# Fitting a minibinder to a DUF4325 domain-containing protein

A glutamate sits on a glycine-rich loop of this target, a DUF4325 domain-containing protein from Pseudomonadota. The binding site also takes in tyrosines, valines and aspartates, and the binder was a helical miniprotein of 64 residues. All structures and effects described here came from computation, not from experiment.

Target sequence: MKVINIAKEFSAYPVGRFYTDGPDSGERFREEFLAPAMKDGGLVRVELGGTEGYGSSFLEEAFGGVVRKFNLSEADVATRLELVADDDPVDQSYLTETLEYIANACRDNKRK

Starting binder: MIKKILRYIHKLLIKYMIDNDIPIPPEFKEKMSIEKLEGYKSDEEIEQWIKLLIELVKYVLKNQ

Co-folded model of the target and the binder:
Amino acid sequence: MKVINIAKEFSAYPVGRFYTDGPDSGERFREEFLAPAMKDGGLVRVELGGTEGYGSSFLEEAFGGVVRKFNLSEADVATRLELVADDDPVDQSYLTETLEYIANACRDNKRK
Amino acid sequence: MIKKILRYIHKLLIKYMIDNDIPIPPEFKEKMSIEKLEGYKSDEEIEQWIKLLIELVKYVLKNQ
């Protein structure tokens, strides 16, 4: 099982959607950290806790984007990706938001 | 207990700033990290954190 801690390994301030938005963007996290970790098909655990906060476009591009990139179904996500957040309400809100982006992307994949 | 409350307030404030496209000044990024708060052991360190939190609130109100 691979583990990625966003705060320690990528950025304390993950914001922005694309590379052109800056170095902390969802596209960069997806392409340089998340997608490489997921290529072998095993479970990847992503720890959301420890950051100062998240931008909505970061979360959508990183996690919705990886679902699109690998054309994942909900069943695929359940075996390949685990998201963990701290138990405080702010981190739980980021987790809930991210799960919604993942679900939306899975539905979009299913409609193709 | 006090650290948990301060962490929560800090996280709420940062979330508000990000959601409203209010830039976070670099001096606050360095001085107010959650990592620093978790490492503090003295009342003096906690008091300084509270002062910085108040200054960040003032900054946010000025930039609305």

In the starting model, the binder's first helix lay across the site, with Lys11 forming salt bridges to the target's Asp86, Asp88 and Asp91. Binder residues His10, Ile14 and Ile34 met that loop glutamate, Glu52. Each variant was built on, and compared with, the best design so far, called the parent sequence.

## 1. Serine 33 to arginine

The predicted effect of serine 33 to arginine on binding was detrimental. This binder loop residue had only grazed the target's Glu52, whereas arginine formed a salt bridge with it. The new charge pair evidently did not make up for replacing serine, and the parent sequence stayed.

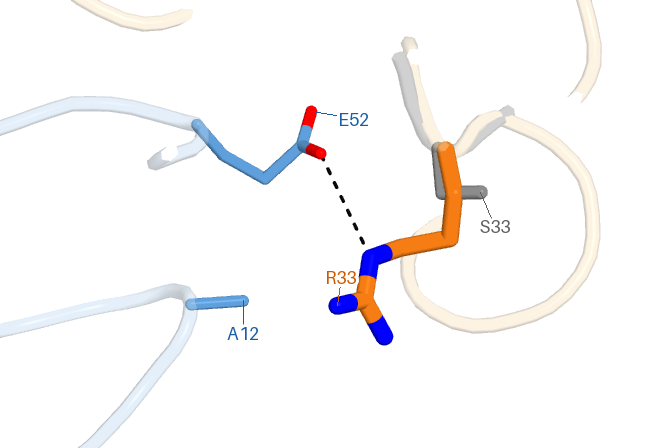
Serine 33 to arginine near Ala12 and Glu52, with the old side chain in gray, the new one in orange and target residues in blue. Each close-up shows one of several predicted models, with close polar atoms joined by dashes; the text counts only contacts that most of the models share.

## 2. Tyrosine 8 to leucine, methionine 17 to leucine, isoleucine 34 to lysine

Predicted affinity for this triple variant went up, and it became the parent sequence. Leu8 kept tyrosine's packing against the target's Pro89 and Val90, while position 17 stayed off the interface. Lys34 kept a backbone hydrogen bond to Glu52 but no longer packed against it.

Elsewhere, the binder's Arg7 gained a salt bridge to Glu52 and a hydrogen bond to the target's Thr51 backbone. His10 and Ile14 loosened their hold on Glu52, and Lys11 stopped packing against Asp88. Arg7's new bonds may have helped, but no single mutation can take the credit.

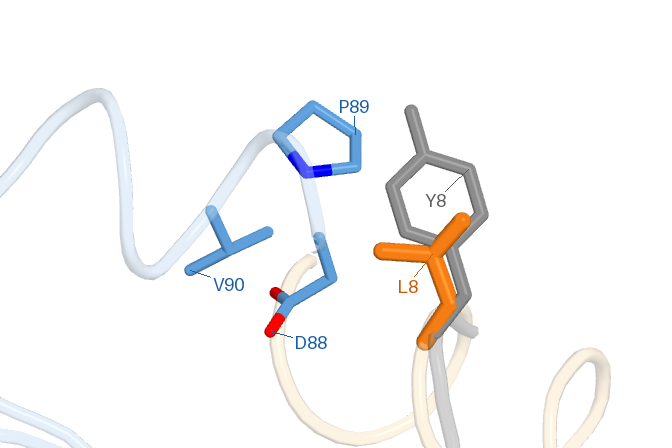
Tyrosine 8 to leucine beside the target's Asp88, Pro89 and Val90.

## 3. Lysine 29 to phenylalanine

Given lysine 29 to phenylalanine, predicted binding dropped sharply. In the binder's second helix, lysine had rested against the target's Tyr13. The variant could not be placed reliably, so a poor fit for the rigid ring is only a guess.

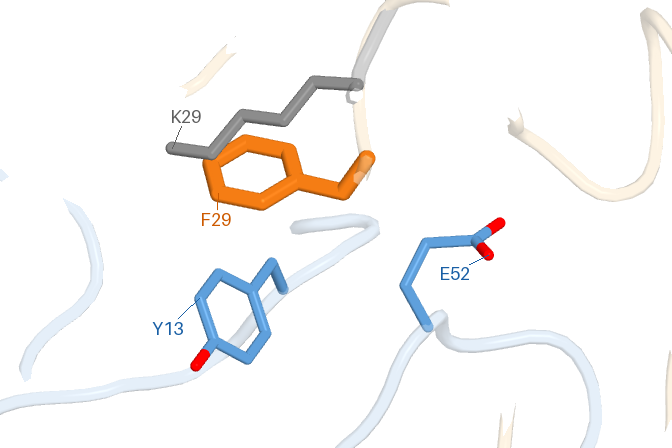
Lysine 29 to phenylalanine with the target's Tyr13 and Glu52.

## 4. Isoleucine 14 to tyrosine

With isoleucine 14 changed to tyrosine, the binder was predicted to bind more weakly than the parent sequence. Isoleucine had brushed the target's Tyr13, Glu52 and Gly53. Tyrosine packed against Tyr13 and Glu52, but the binder's Ile18 lost contact with the target's Tyr54, suggesting that the added bulk disturbed its neighbor.

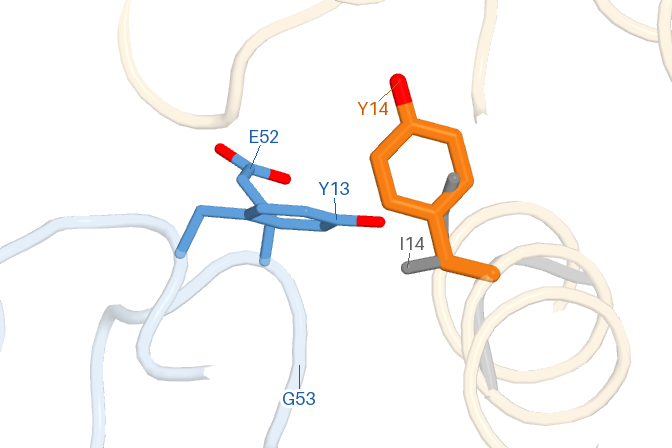
Isoleucine 14 to tyrosine beside the target's Tyr13, Glu52 and Gly53.

## 5. Isoleucine 18 to asparagine

In this binder, isoleucine 18 to asparagine greatly reduced predicted binding. From the first helix, isoleucine had nestled against the target's Val15, Gly53 and Tyr54. Asparagine still touched Tyr54 and hydrogen-bonded to its backbone, but gave up Val15 and Gly53. The hydrogen bond seemed a poor trade for nonpolar packing.

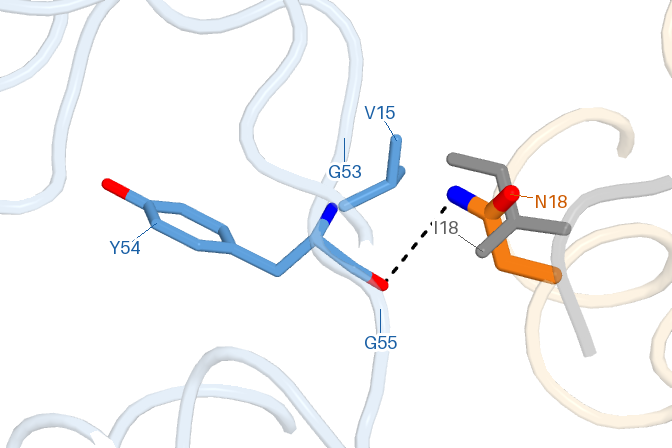
Isoleucine 18 to asparagine among the target's Val15, Gly53, Tyr54 and Gly55.

## 6. Lysine 11 to methionine

The computed effect of lysine 11 to methionine was strongly detrimental. Lysine had formed salt bridges with the target's Asp88 and Asp91 while lying against Val90. Methionine offers a similar chain without the charge, which may explain the loss, although its placement on the target was uncertain.

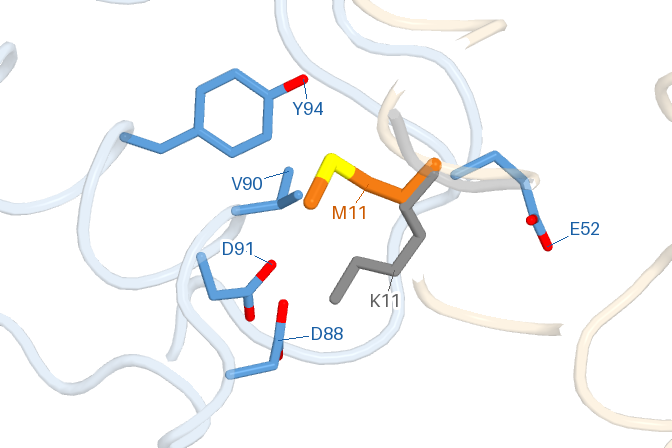
Lysine 11 to methionine, overlaid on the parent's pose, near the target's Asp88, Val90 and Asp91.

## 7. Aspartate 19 to leucine

Predicted affinity for the aspartate 19 to leucine variant fell steeply, and no dependable complex emerged. This first-helix aspartate had only skimmed the target's Ser56, too faint a contact to explain the result.

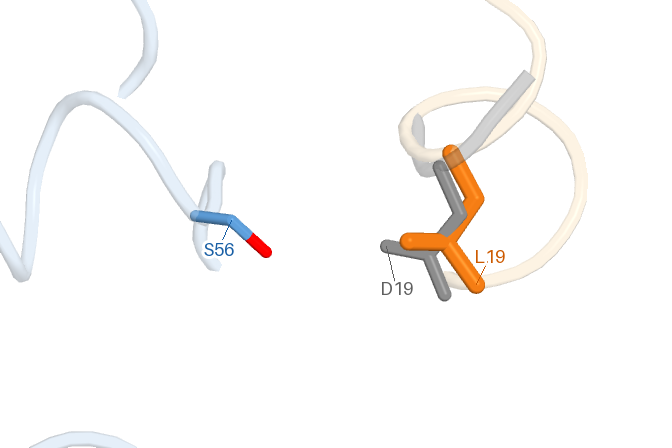
Aspartate 19 to leucine near the target's Ser56.

## 8. Methionine 32 to tyrosine

Given methionine 32 to tyrosine, modelled binding dropped a long way, with no trustworthy docking arrangement. Methionine, in the second helix, had made only glancing contact with the target's Glu52. The ring may have crowded the binder's own fold.

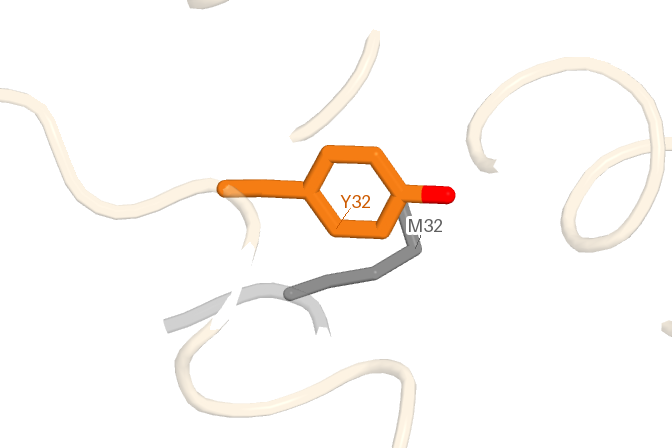
Methionine 32 to tyrosine, with no target residue close enough to draw.

## 9. Lysine 11 to asparagine

The lysine 11 to asparagine variant was predicted to bind far more weakly than the parent sequence, and its position was unresolved. Asparagine is polar but short and neutral, so it could not have reproduced lysine's salt bridges to the target's Asp88 and Asp91.

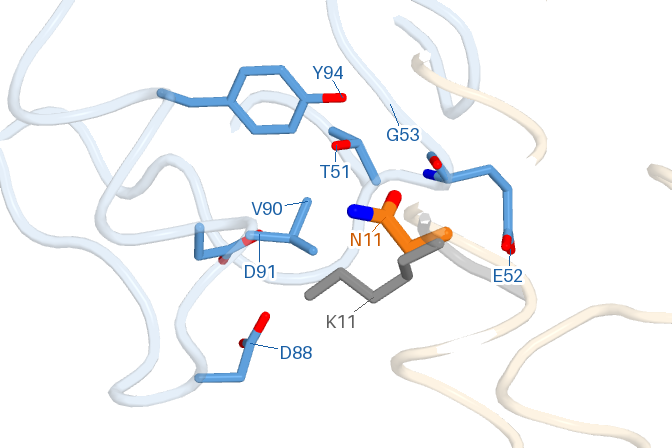
Lysine 11 to asparagine, overlaid on the parent's pose, near the target's Asp88, Asp91 and Tyr94.

## 10. Isoleucine 14 to alanine

Isoleucine 14 to alanine reduced predicted binding. Alanine still grazed the target's Glu52 but no longer reached Tyr13 or Gly53. Since tyrosine had also fared worse, this spot appeared to suit a medium-sized side chain.

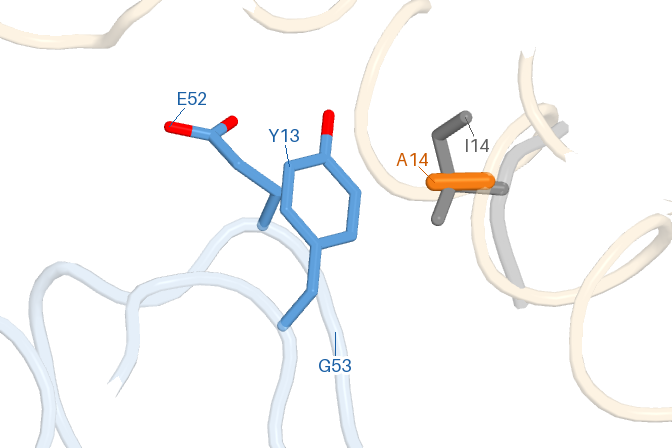
Isoleucine 14 to alanine beside the target's Tyr13, Glu52 and Gly53.

## 11. Lysine 11 to histidine

The modelled effect of lysine 11 to histidine was severely detrimental, and the variant found no convincing orientation. Histidine is shorter than lysine and mostly uncharged at neutral pH, probably making it a poor partner for the target's Asp88 and Asp91.

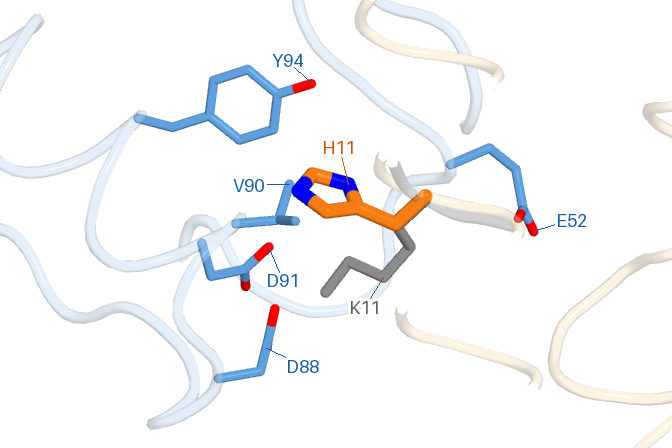
Lysine 11 to histidine, overlaid on the parent's pose, near the target's Asp88, Val90 and Asp91.

## 12. Lysine 29 to valine, glutamate 30 to serine, glutamate 38 to leucine

Predicted affinity for this triple variant stayed about the same, and the parent sequence was retained. Val29 kept the packing against the target's Tyr13 and added Glu52, while positions 30 and 38 remained off the interface. The binder's Lys15 picked up the target's Val90, but Leu8, Ile18 and Ile24 each gave up some packing. These shifts may have cancelled out.

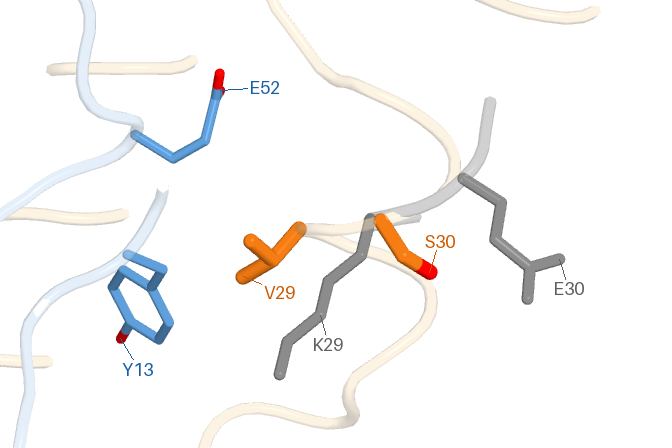
Lysine 29 to valine and glutamate 30 to serine, with the target's Tyr13 and Glu52.

## 13. Leucine 12 to isoleucine

Given leucine 12 to isoleucine, predicted binding rose, and the variant became the parent sequence. In the first helix, leucine had packed against the target's Val90. Isoleucine only brushed it, and the binder's Leu8 lost its Val90 contact too, so the contacts did not explain the gain.

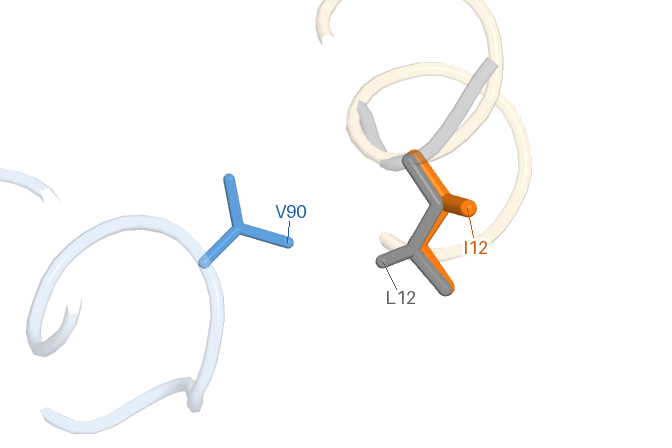
Leucine 12 to isoleucine beside the target's Val90.

## 14. Tryptophan 49 to tyrosine

With tryptophan 49 changed to tyrosine, the binder was predicted to bind more strongly, and the mutation was carried forward. Neither side chain, in the fourth helix, made steady contact with the target. Any benefit was presumably indirect, perhaps through the packing of the binder's helices.

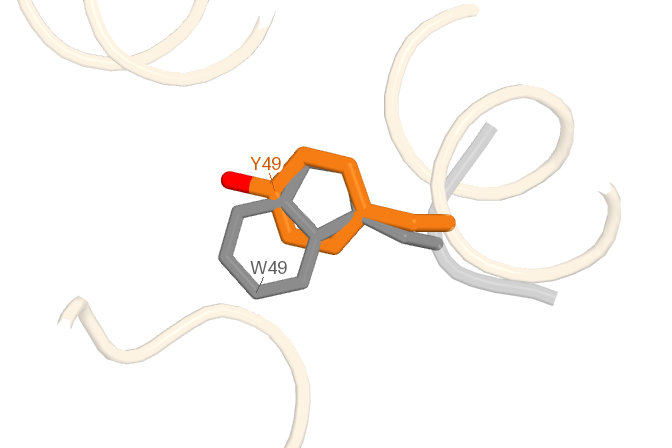
Tryptophan 49 to tyrosine, with no target residue close enough to draw.

## 15. Lysine 11 to arginine, isoleucine 14 to valine, glutamate 35 to methionine

Together, these mutations greatly reduced predicted binding and left the complex ill-defined. Arginine preserved the positive charge that had paired with the target's Asp88 and Asp91, and valine trimmed the side chain beside Tyr13 and Gly53. Methionine removed a third-helix negative charge close to Glu52. Arginine's different shape may have mattered, but the blame could not be assigned.

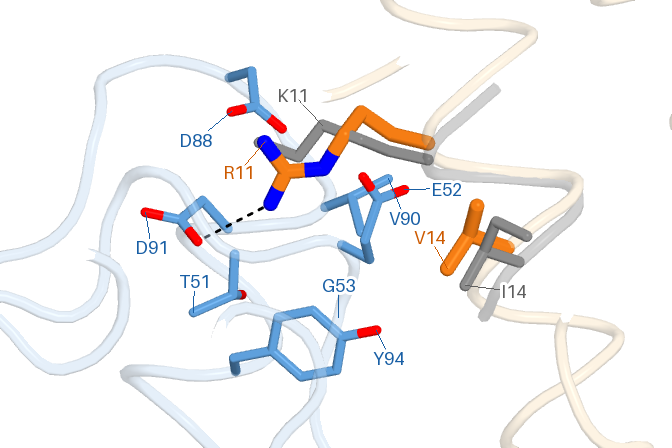
Lysine 11 to arginine and isoleucine 14 to valine, near the target's Glu52, Asp88 and Asp91.

## 16. Isoleucine 18 to threonine

The predicted effect of isoleucine 18 to threonine was strongly detrimental. Like asparagine, threonine touched the target's Tyr54 and hydrogen-bonded to its backbone while losing Val15 and Gly53. It shares isoleucine's branching, so size and nonpolar surface were probably what counted.

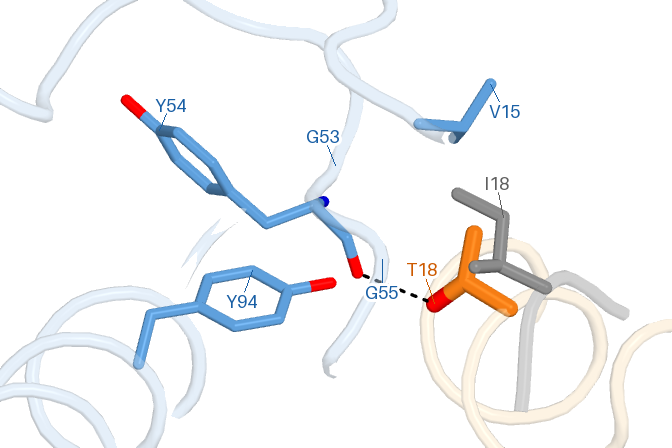
Isoleucine 18 to threonine among the target's Val15, Gly53 and Tyr54.

## 17. Lysine 11 to isoleucine

Predicted affinity for the lysine 11 to isoleucine variant went far down, without a credible bound arrangement. A hydrophobic side chain might suit the target's Val90, but it offers nothing to the charges of Asp88 and Asp91.

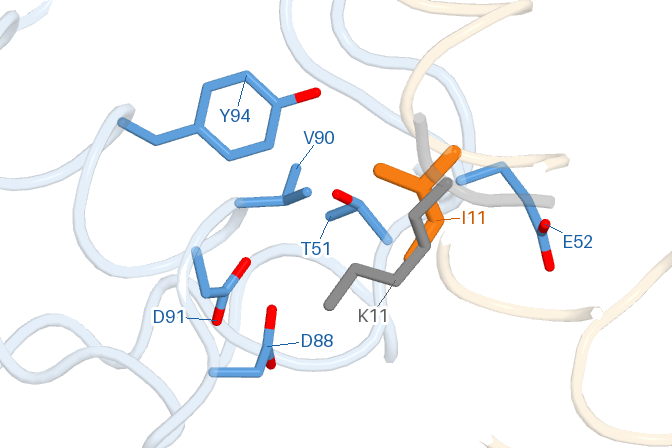
Lysine 11 to isoleucine near the target's Asp88, Val90 and Asp91.

## 18. Serine 33 to alanine

Given serine 33 to alanine, computed binding dropped sharply. Serine's light touch on the target's Glu52 vanished, and neighboring Lys34 lost both its backbone hydrogen bond to Glu52 and its packing against Gly50. Extra packing by the binder's Lys11, Ile14 and Ile18 did not compensate. As arginine had also done worse, serine may help shape this loop and the start of the third helix.

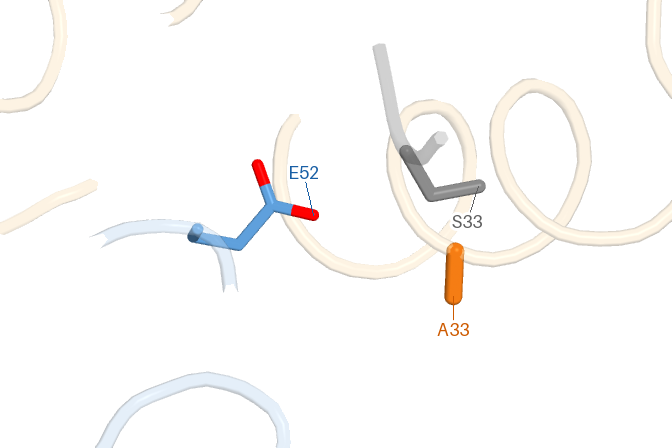
Serine 33 to alanine near the target's Glu52.

## 19. Methionine 32 to leucine

The methionine 32 to leucine variant was predicted to bind about as strongly as the parent sequence, which stayed in place. Leucine grazed the target's Glu52 just as methionine had. The binder's Glu35 no longer sat close to that like charge, without evident benefit.

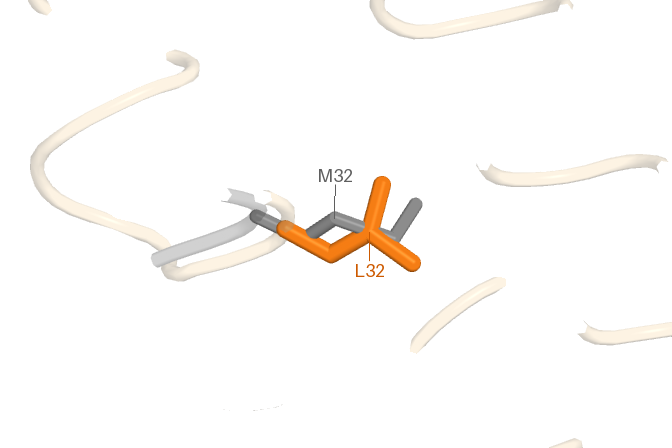
Methionine 32 to leucine, with no target residue close enough to draw.

## What the predictions favor

The best design was variant 14, which carried Leu8, Ile12, Leu17, Lys34 and Tyr49. Its predicted binding was far better than that of the starting design, and its interface was modelled with confidence.

Final binder: MIKKILRLIHKILIKYLIDNDIPIPPEFKEKMSKEKLEGYKSDEEIEQYIKLLIELVKYVLKNQ

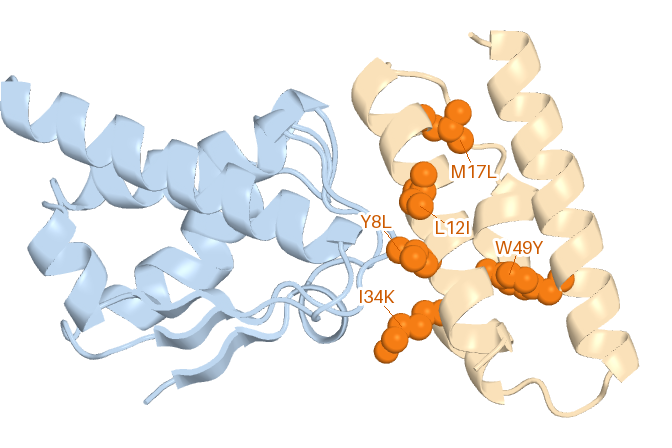
The final complex, with the target in pale blue, the binder in pale orange and side chains that differ from the start as orange spheres.

The predictions favor a lysine at binder position 11, spanning the target's Asp88 and Asp91, and a nonpolar isoleucine at 18, against Val15, Gly53 and Tyr54. Around the target's Glu52, the favored model used a salt bridge from Arg7, a hydrogen bond from His10 and a backbone hydrogen bond from Lys34, with Ser33 apparently supporting that arrangement. Further packing came from the binder's Leu8 on Pro89, Lys15 on Tyr94, and Ile24 and Lys29 on Tyr13.

At the edges of the site, the models prefer a medium-sized side chain at binder position 14, aspartate over leucine at 19, and methionine or leucine at 32. They argue against aromatic rings at 14, 29 and 32, against replacing Ser33, and against small polar residues at 18 or uncharged ones at 11.